User: One tyrosine on this target stands out: it lies between two cysteines, with a histidine a few residues further on. The target is a bacterial protein of the carboxymuconolactone decarboxylase family, and the binder is a 94-residue miniprotein.

Target: SDTALGNYLAFQNAKTTFSNKEKQAVNLVVSQVNECLYCQSAHTLLGKLNGLTEEQTIEIRKGSASFDKRLDVLVTLAKEITAKKGFASTEA

Starting binder: ESLYRRGMRAFLRLLRRLARKNPRIQPLADRLARRRPTITPEEFDELLMEIMEEAYRALRESPDSSDEDFDDLNDAANEAIYGLAEEHNRARRQ

Co-folded model of the target and the binder:
């Protein structure tokens, strides 16, 4: 399989490490960096279904999650990786 | 097999599994199954939003829903989103 599919599958297989809220937050910031508008819309909805508020999704799209320390670390890291290496979950 | 087709098949399979114990989900599975294979990102976003909102409502209102059902639903949706984005990006490069 190619690198993007392999990375995506590895992320999905780590679901026991991350909550659904955390997964959607990471996907949301990644989609923002990659400027995928429909991905941003979808992950905003999925984030809200999993407990994020609209205000929180706006903050995450900007690259931080000040309301939750663990999530803030995850969002910040995902943004940095994506900006330097391209779309990590797409390449995953 | 393309990432898009794999993701959509997995998503449909999951919806059908959930529909067996929650009949409110069956119409959502049917709608996904009848979609055009070449839907636009905008069409997919609308379809996904409708399906996920209704599926979440159906699961939340069922006392037999498990955390794993929600996990699986989220994972399948994410895979479908990823596959469609990859398919759309490939088409634009051509």
């Amino acid at each position: 399989s190619d690198t993007a599919l392999g990375n995506y599958l590895a992320f999905q297989n780590a679901k026991t490490t991350f909550s659904n809220k955390e997964k959607q937050a990471v996907n949301l910031v990644v989609s923002q960096v990659n400027e995928c508008l429909y991905c941003q819309s979808a992950h905003t909805l999925l984030g809200k279904l999993n407990g994020l508020t609209e205000e929180q999704t706006i903050e995450i799209r900007k690259g931080s999650a000040s309301f939750d320390k663990r999530l803030d670390v995850l969002v910040t890291l995902a943004k940095e990786i994506t900006a330097k290496k391209g779309f990590a979950s797409t390449e995953a | 097999e393309s990432l898009y087709r794999r993701g959509m098949r997995a998503f449909l399979r999951l919806l059908r599994r959930l529909a067996r114990k929650n009949p409110r989900i069956q119409p959502l599975a049917d709608r996904l199954a009848r979609r055009r294979p070449t839907i636009t990102p905008e069409e997919f976003d609308e379809l996904l939003m409708e399906i996920m909102e209704e599926a979440y409502r159906a699961l939340r209102e069922s006392p037999d829903s498990s955390d794993e059902d929600f996990d699986d639903l989220n994972d399948a949706a994410n895979e479908a989103i990823y596959g469609l984005a990859e398919e759309h990006n490939r088409a634009r490069r051509q």

What does the binder place against that tyrosine, and how should I read the comparisons?

Reply: The tyrosine is the target's Tyr38, between Cys36 and Cys39. In the starting model, the binder's third helix sets Asp45 against it, and Leu84 on the fourth helix also leans on it. Further along, binder Met49, Met52 and Tyr56 follow target Leu45, Leu46 and Leu49, while binder Asn74 and Asn78 face a polar patch around target Asn20, Gln24 and Asn50. Every structure and every binding outcome here is a calculation; none was measured in a laboratory. Each variant is compared with the baseline, the best design so far.

User: Start with Asn78Gln/Ile81Val on the fourth helix. What do the old residues do?

Reply: Asn78 uses its side chain to hydrogen-bond target Gln24 and its backbone to hydrogen-bond target Tyr8. Ile81 sits against Cys39, Ala42 and His43. With both edits, the variant is less likely to bind, by the model, and the baseline stays. The new contacts can't be read, because the prediction doesn't settle on a reliable arrangement. One edit lengthens a side chain and the other trims one, so a poorer fit is a reasonable inference, but the pair can't be separated.

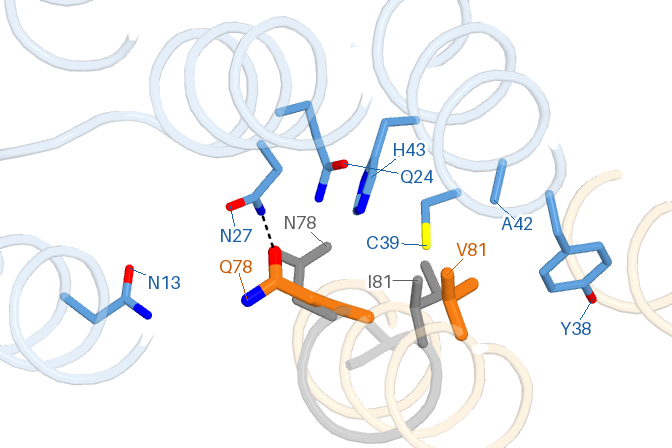
Asn78Gln and Ile81Val near target Gln24, Asn27, Cys39, Ala42 and His43, with old side chains gray, new ones orange and target residues blue. Only one of the repeated predictions is pictured each time, with dashes for its possible hydrogen bonds; the discussion ignores those that don't recur across predictions.

User: Next is Leu3Asp/Phe70Leu/Asn78Tyr. That reaches the first helix too.

Reply: Yes, Leu3 is on helix 1, resting against target Leu5. Phe70, early in helix 4, only grazes target Asn20, and Asn78 has the bonds just described. The predicted effect is strongly negative, so none of the three is kept. Again there is no dependable placement to inspect. Asp3 would bring charge to a greasy contact, which may contribute, but three edits together leave the blame undivided.

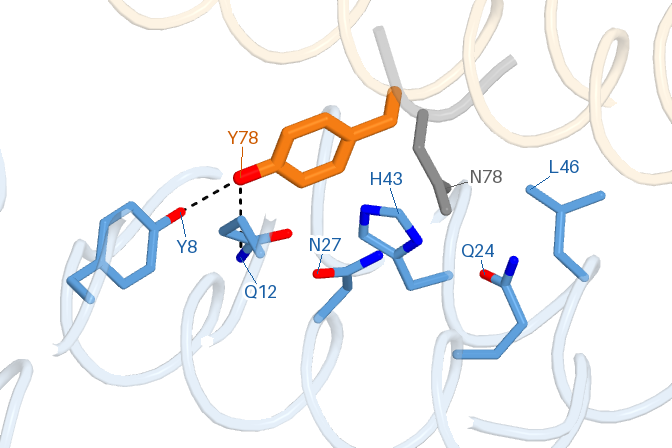
Asn78Tyr beside target Tyr8, Gln24, Asn27, His43 and Leu46.

User: What about a single edit, Asn74Gln? It keeps the amide and adds length.

Reply: Asn74, on helix 4, nestles against target Asn20 and hydrogen-bonds both Gln24 and Asn50. By the model, the glutamine variant is far less likely to bind, and the baseline is unchanged. The new side chain has no trustworthy position. Since the amide is preserved, the extra length is the likely problem.

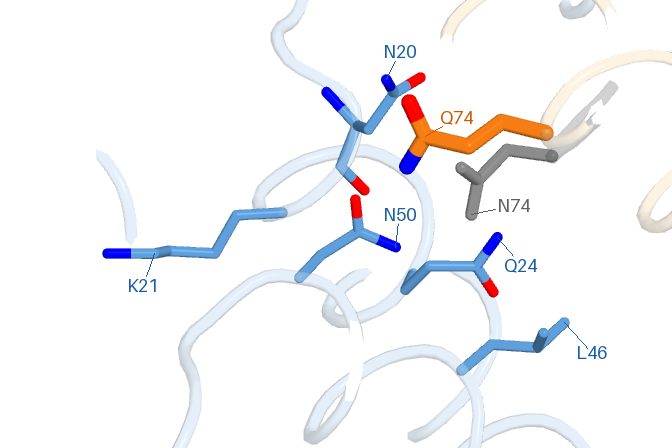
Asn74Gln near target Asn20, Gln24, Leu46 and Asn50, with the variant laid onto the earlier design's pose.

User: Now Met52Tyr/Ile81Met, one edit on each of the two main helices.

Reply: Met52 lies on target Leu46 from helix 3, while Ile81 touches Cys39, Ala42 and His43 from helix 4. The predicted effect is negative, and large; neither edit goes forward. The model offers no firm arrangement for the new residues. Tyrosine's greater bulk at 52 may be hard to fit, though the methionine at 81 could matter as much.

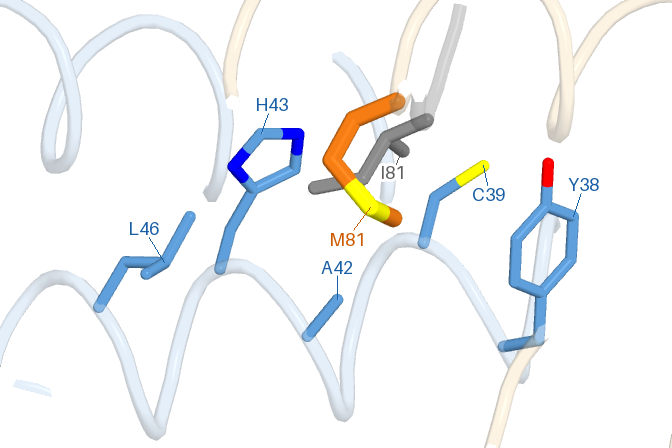
Ile81Met near target Tyr38, Cys39, Ala42 and His43, with the variant laid onto the earlier design's pose.

User: Back to the tyrosine, then: Glu42Pro/Asp45Phe, both on helix 3.

Reply: Glu42 has no steady contact with the target, and Asp45 rests against Tyr38. This variant is more likely to bind, by the model, and both edits join the baseline. Phe45 now covers Tyr38, Ser41 and Ala42, Pro42 just reaches Tyr38, and the side chain of Arg60 gains a hydrogen bond to the backbone of target Leu49. A plausible reason is that an aromatic ring suits Tyr38 better than a charged side chain does, but proline's share is unknown.

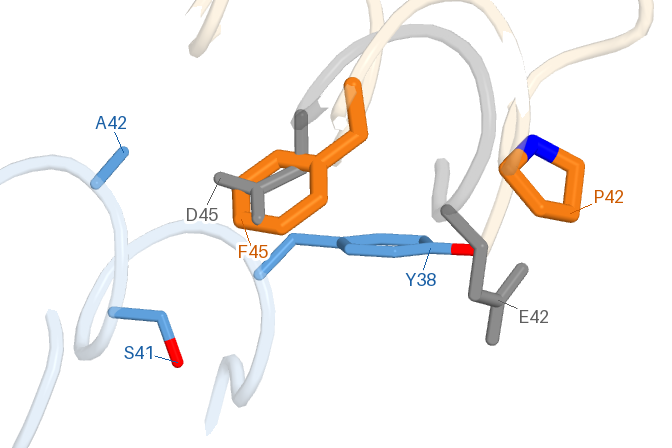
Asp45Phe and Glu42Pro beside target Tyr38, Ser41 and Ala42.

User: With Pro42 and Phe45 in place, consider Ala77Val on helix 4.

Reply: Ala77 is a small residue that only brushes target Leu46. The predicted effect of valine is strongly negative, and Ala77 remains. No new contact can be read with confidence. Valine is nonpolar too, so size is the likelier issue: there may be little spare room here.

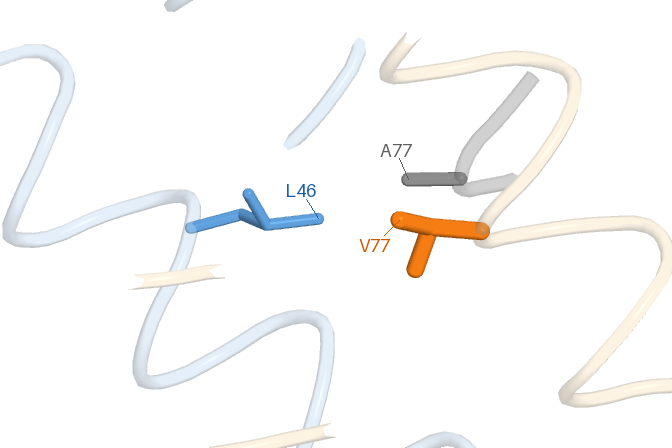
Ala77Val beside target Leu46.

User: And Ala77Arg, at the same spot?

Reply: The old contact is the same light touch on Leu46. Arginine makes the design far less likely to bind, by the model, so alanine stays again. The prediction gives no reliable pose for it. Arginine is much larger and also charged; size is the feature it shares with valine.

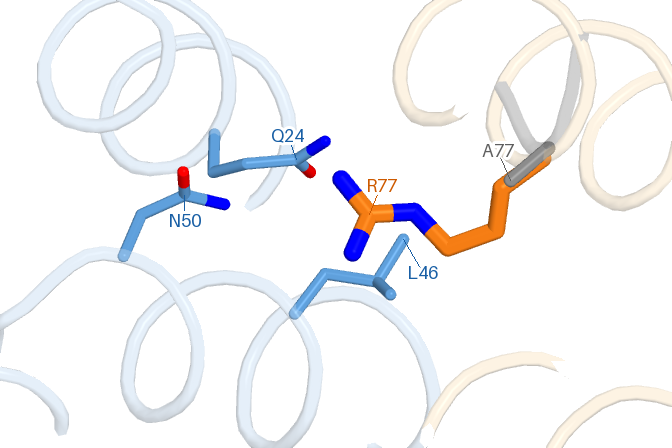
Ala77Arg near target Gln24, Leu46 and Asn50, with the variant laid onto the earlier design's pose.

User: Let's take three at once: Tyr56Val/Phe70Tyr/Asn74Thr.

Reply: Tyr56, on helix 3, covers target Leu49 and hydrogen-bonds Asn50. Phe70 grazes Asn20, and Asn74 holds Asn20, Gln24 and Asn50. The combined predicted effect is negative by a wide margin, and the baseline keeps all three original residues. Their replacements have no settled positions. Threonine lacks asparagine's amide, which may cost contacts at 74, but this variant doesn't isolate that edit.

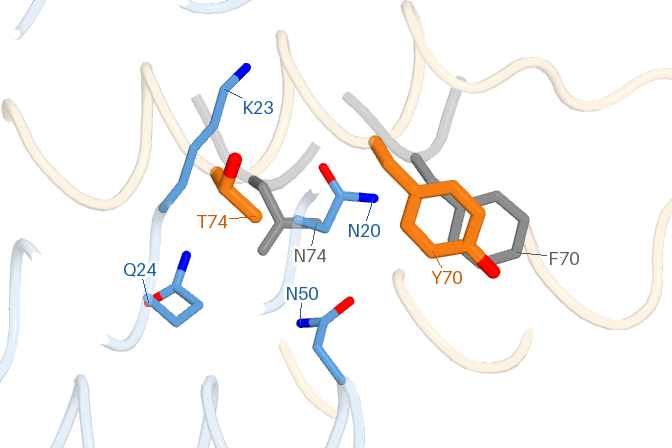
Asn74Thr and Phe70Tyr near target Asn20, Lys23, Gln24 and Asn50.

User: Another triple: Arg60Tyr/Asn74Asp/Ala85Asn.

Reply: Arg60, at the far end of helix 3, has its side chain bonded to the backbone of Leu49. Asn74 makes its usual three contacts, and Ala85 on helix 4 skims Cys36 and Cys39. The variant is much less likely to bind, by the model, and nothing is carried forward. Its interface is too uncertain to describe. The loss could come from any of the three, including the new negative charge at 74.

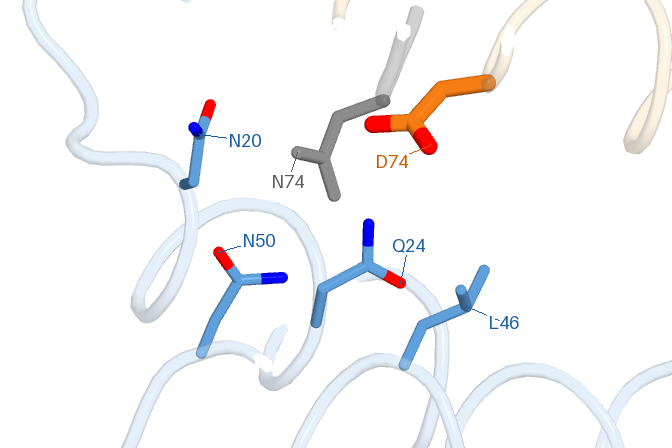
Asn74Asp beside target Asn20, Gln24, Leu46 and Asn50.

User: Then take Asn74Asp alone.

Reply: That isolates the exchange of a neutral amide for a charged acid of nearly the same size, in contact with Asn20, Gln24 and Asn50. The predicted effect is strongly negative, so Asn74 stays. No clear replacement contacts emerge. Charge is the likely culprit, as size hardly changes. This edit alone could account for the triple's poor result, though it doesn't clear the other two.

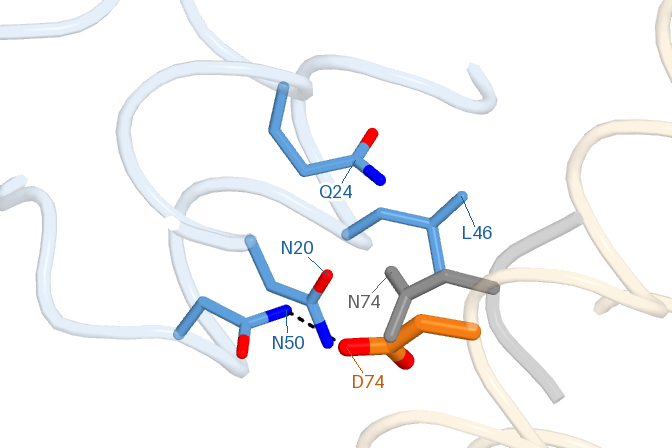
Asn74Asp, as a single edit, near target Asn20, Gln24, Leu46 and Asn50.

User: On helix 3, how about Met52Leu/Glu53Ile/Tyr56Thr?

Reply: Met52 sits on Leu46, Glu53 on Leu45, and Tyr56 on Leu49 with a hydrogen bond to Asn50. The predicted effect is essentially neutral, and the baseline is kept as it was. Here the contacts are readable: Leu52, Ile53 and Thr56 stay on the same three leucines, the bond to Asn50 goes, and Ala77 settles more firmly on Leu46. The preserved nonpolar contacts may explain the even result, although gains and losses among the edits could be cancelling out.

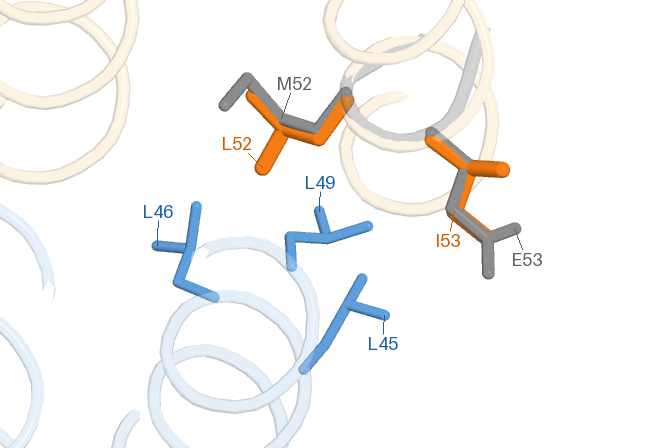
Met52Leu and Glu53Ile along target Leu45, Leu46 and Leu49.

User: Now Phe45Gln/Met49Val/Glu53Lys, also on helix 3.

Reply: Phe45 covers Tyr38, Ser41 and Ala42; Met49 touches Ala42 and Leu45; Glu53 lies on Leu45. The variant is less likely to bind, by the model, and the edits are dropped. Gln45 still meets Tyr38, and its side chain hydrogen-bonds that residue's backbone, but it no longer reaches Ser41 or Ala42. Val49 loses Ala42 and keeps Leu45, as does Lys53. Reduced nonpolar contact around Ala42 is a likely factor, with the three shares unresolved.

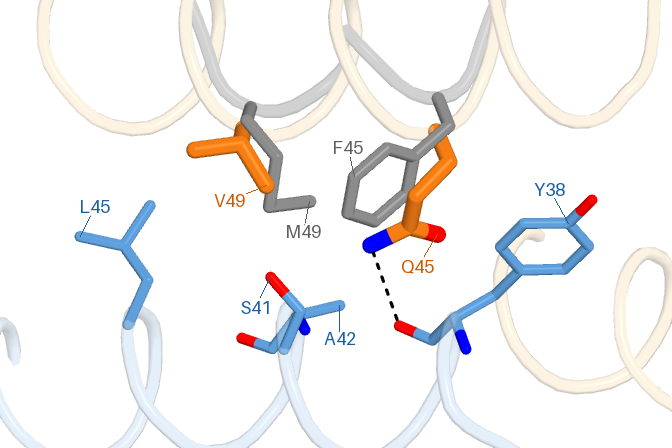
Phe45Gln and Met49Val near target Tyr38, Ser41, Ala42 and Leu45.

User: What if position 45 is cut back further, with Phe45Ala/Asn78Gln?

Reply: Phe45 has the contacts just listed, and in this baseline the side chain of Asn78 hydrogen-bonds both Gln24 and Asn27. The predicted effect is strongly negative, so both old residues remain. The binder shifts on the target. Ala45 still meets Tyr38, but Gln78 merely skims Lys23, Gln24 and Asn27. Pro42 moves onto Tyr38, Met49 reaches Ser41, and His88 trades its contact with Tyr38 for a side-chain bond to the backbone of Glu35. The loss of the large aromatic ring may loosen the fit, but Gln78 could share the blame.

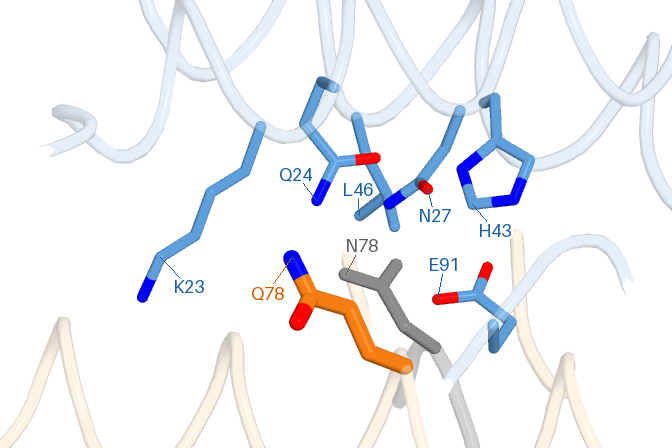
Asn78Gln near target Lys23, Gln24, Asn27, His43 and Leu46.

User: Try Tyr56Val/Phe70Tyr/Asp71Ser.

Reply: Tyr56 meets Leu49 and Asn50, Phe70 brushes Asn20, and Asp71, early in helix 4, hydrogen-bonds Asn20. By the model, this combination is far less likely to bind, and the baseline doesn't move. The new contacts are unresolved. Serine is shorter than aspartate and uncharged, so a weakened link to Asn20 is possible. Losing the Tyr56 bond is a weaker explanation by itself, since the threonine variant lost it with no net predicted change.

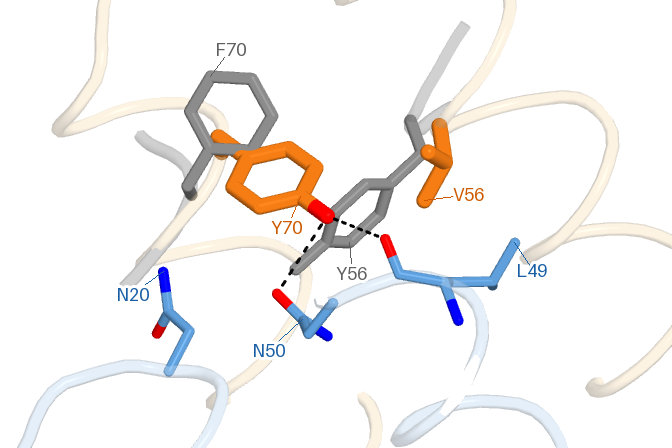
Phe70Tyr and Tyr56Val near target Asn20, Leu49 and Asn50.

User: Near the end of helix 4, there is His88Glu.

Reply: His88 lies against Tyr38. Glutamate there makes the design more likely to bind, by the model, and His88Glu joins Pro42 and Phe45 in the baseline. Yet Glu88 touches Tyr38 only lightly, less than histidine did. The listed contacts therefore don't explain the gain, though as a single edit it can be credited with it.

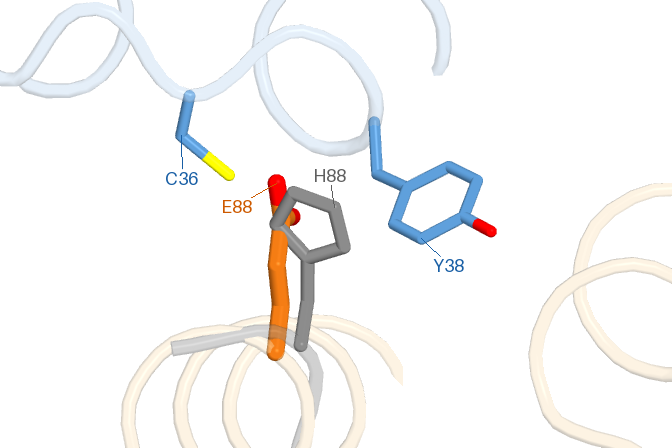
His88Glu near target Cys36 and Tyr38, with the old binder laid onto the new pose.

User: Return to position 74 with Asn74Lys.

Reply: Asn74 still sits on Asn20 and bonds Gln24 and Asn50. The predicted effect of lysine is negative, and again large, so asparagine is retained. Lysine's own contacts can't be made out. It is both longer than asparagine and charged, and either change was already costly here in the glutamine and aspartate variants.

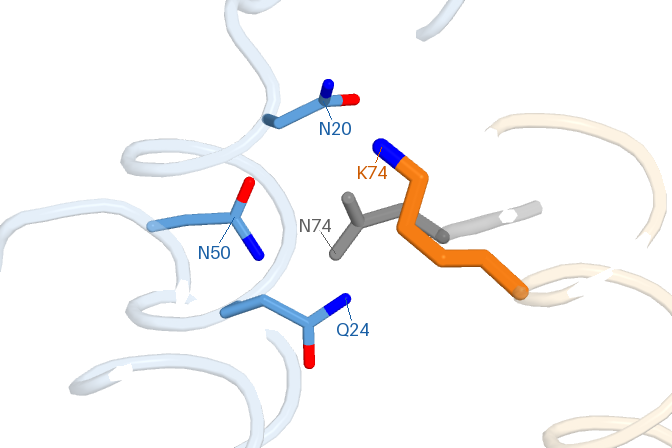
Asn74Lys near target Asn20, Gln24 and Asn50.

User: Next, Leu48Phe/Glu79Leu/Tyr82Ala. Do these residues touch the target at all?

Reply: Not steadily in the current baseline; Leu48 is on helix 3, and Glu79 and Tyr82 are on helix 4. The predicted effect is strongly positive, and all three edits are carried forward. Phe48 grazes Ala42, while Leu79 and Ala82 still have no steady contact. Elsewhere, Met49 adds Ser41, Leu84 meets Tyr38 and Glu88 reaches Cys36, while Phe45 gives up Ala42. These modest changes don't account for so large a gain, and the three edits can't be ranked.

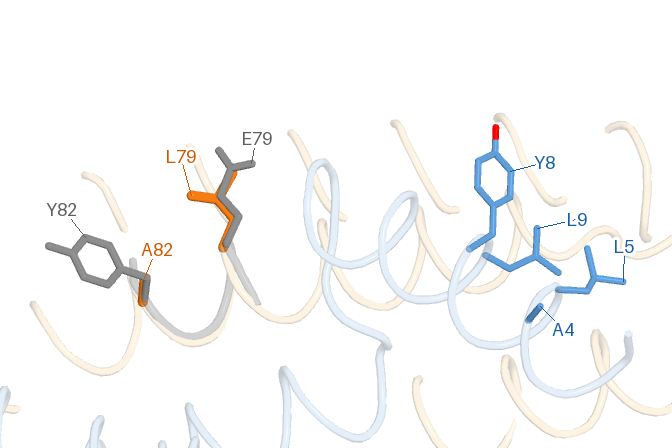
Tyr82Ala and Glu79Leu near target Ala4, Leu5, Tyr8 and Leu9.

User: From that new baseline, consider Ile81Tyr/Leu84Tyr/Ala85Met.

Reply: All three are on helix 4, facing the cysteine region: Ile81 on Cys39, Ala42 and His43, Leu84 on Tyr38, and Ala85 lightly on Cys36 and Cys39. The variant is far less likely to bind, by the model, and the old trio stays. No reliable new interface can be described. Each edit adds bulk, so crowding is a fair guess, with no way to say which one matters most.

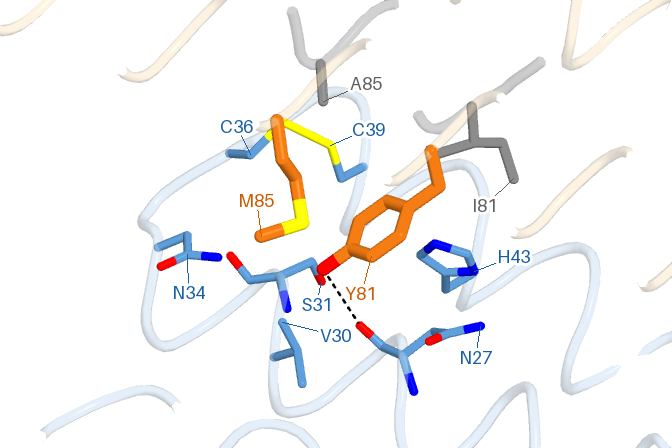
Ile81Tyr and Ala85Met near target Asn34, Cys36, Cys39 and His43.

User: And Met49Ile/Asn74Arg?

Reply: Met49 now touches Ser41, Ala42 and Leu45, and Asn74 keeps its contacts with Asn20, Gln24 and Asn50. The predicted effect is strongly negative, and neither edit is adopted. The replacements have no dependable placement. Arginine is long and charged, like the lysine that fared badly at 74, so it may be the larger problem, but isoleucine isn't tested alone.

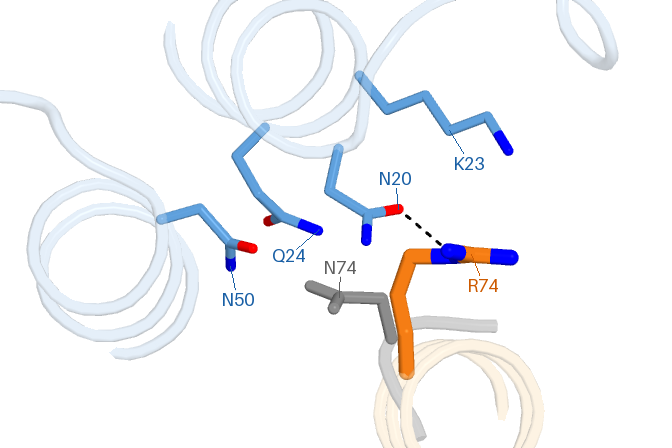
Asn74Arg near target Asn20, Lys23, Gln24 and Asn50.

User: Which design is the overall best, then?

Reply: It is the baseline carrying Glu42Pro, Asp45Phe, Leu48Phe, Glu79Leu, Tyr82Ala and His88Glu. By the model, it is far more likely to bind than the starting design, though real binding remains unknown.

Final binder: ESLYRRGMRAFLRLLRRLARKNPRIQPLADRLARRRPTITPPEFFELFMEIMEEAYRALRESPDSSDEDFDDLNDAANLAIAGLAEEENRARRQ

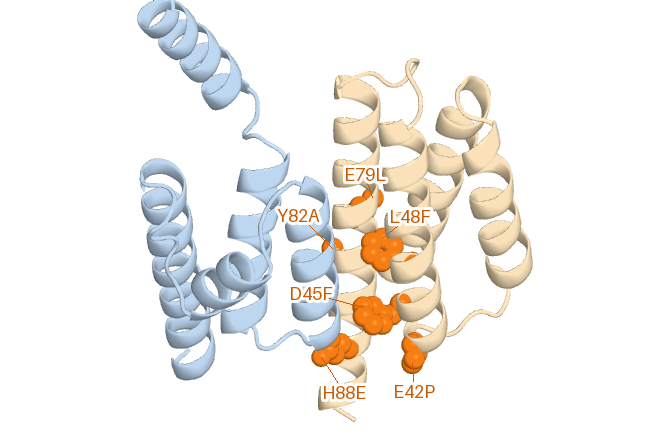
The whole final complex, with the target pale blue, the binder pale orange and the side chains that differ from the start shown as orange spheres.

User: So what does this target want from a binder?

Reply: The predictions favor two helices doing different jobs. On helix 3, they favor a nonpolar run: Phe45 on Tyr38 and Ser41, Met49 on Ser41, Ala42 and Leu45, and Met52 on Leu46. Polar or small replacements at 45 appear only in losing variants, always with other edits. Position 52 seems to accept leucine, while 53 and 56 may tolerate change, since the variant altering all three came out even.

On helix 4, the clearest preference is Asn74, facing Asn20, Gln24 and Asn50. Glutamine, aspartate and lysine each fail there alone in the predictions, so both the amide and its short reach seem to matter. Ala77 should stay small, as valine and arginine are each strongly disfavored. Keeping Asp71 and Asn78 for the polar patch, and Ile81 and Leu84 for the cysteine region, is the cautious choice, though no variant isolates them.

Near Tyr38, glutamate at 88 is favored over histidine. In the final model, its side chain also hydrogen-bonds the backbone of Leu37 and Tyr38, which suits a polar residue at that edge. The gain from positions 48, 79 and 82 belongs to the set, and its cause stays open. What the predictions advise against is extra length or charge at 74, bulk at 77 and, more tentatively, larger side chains at 81, 84 and 85.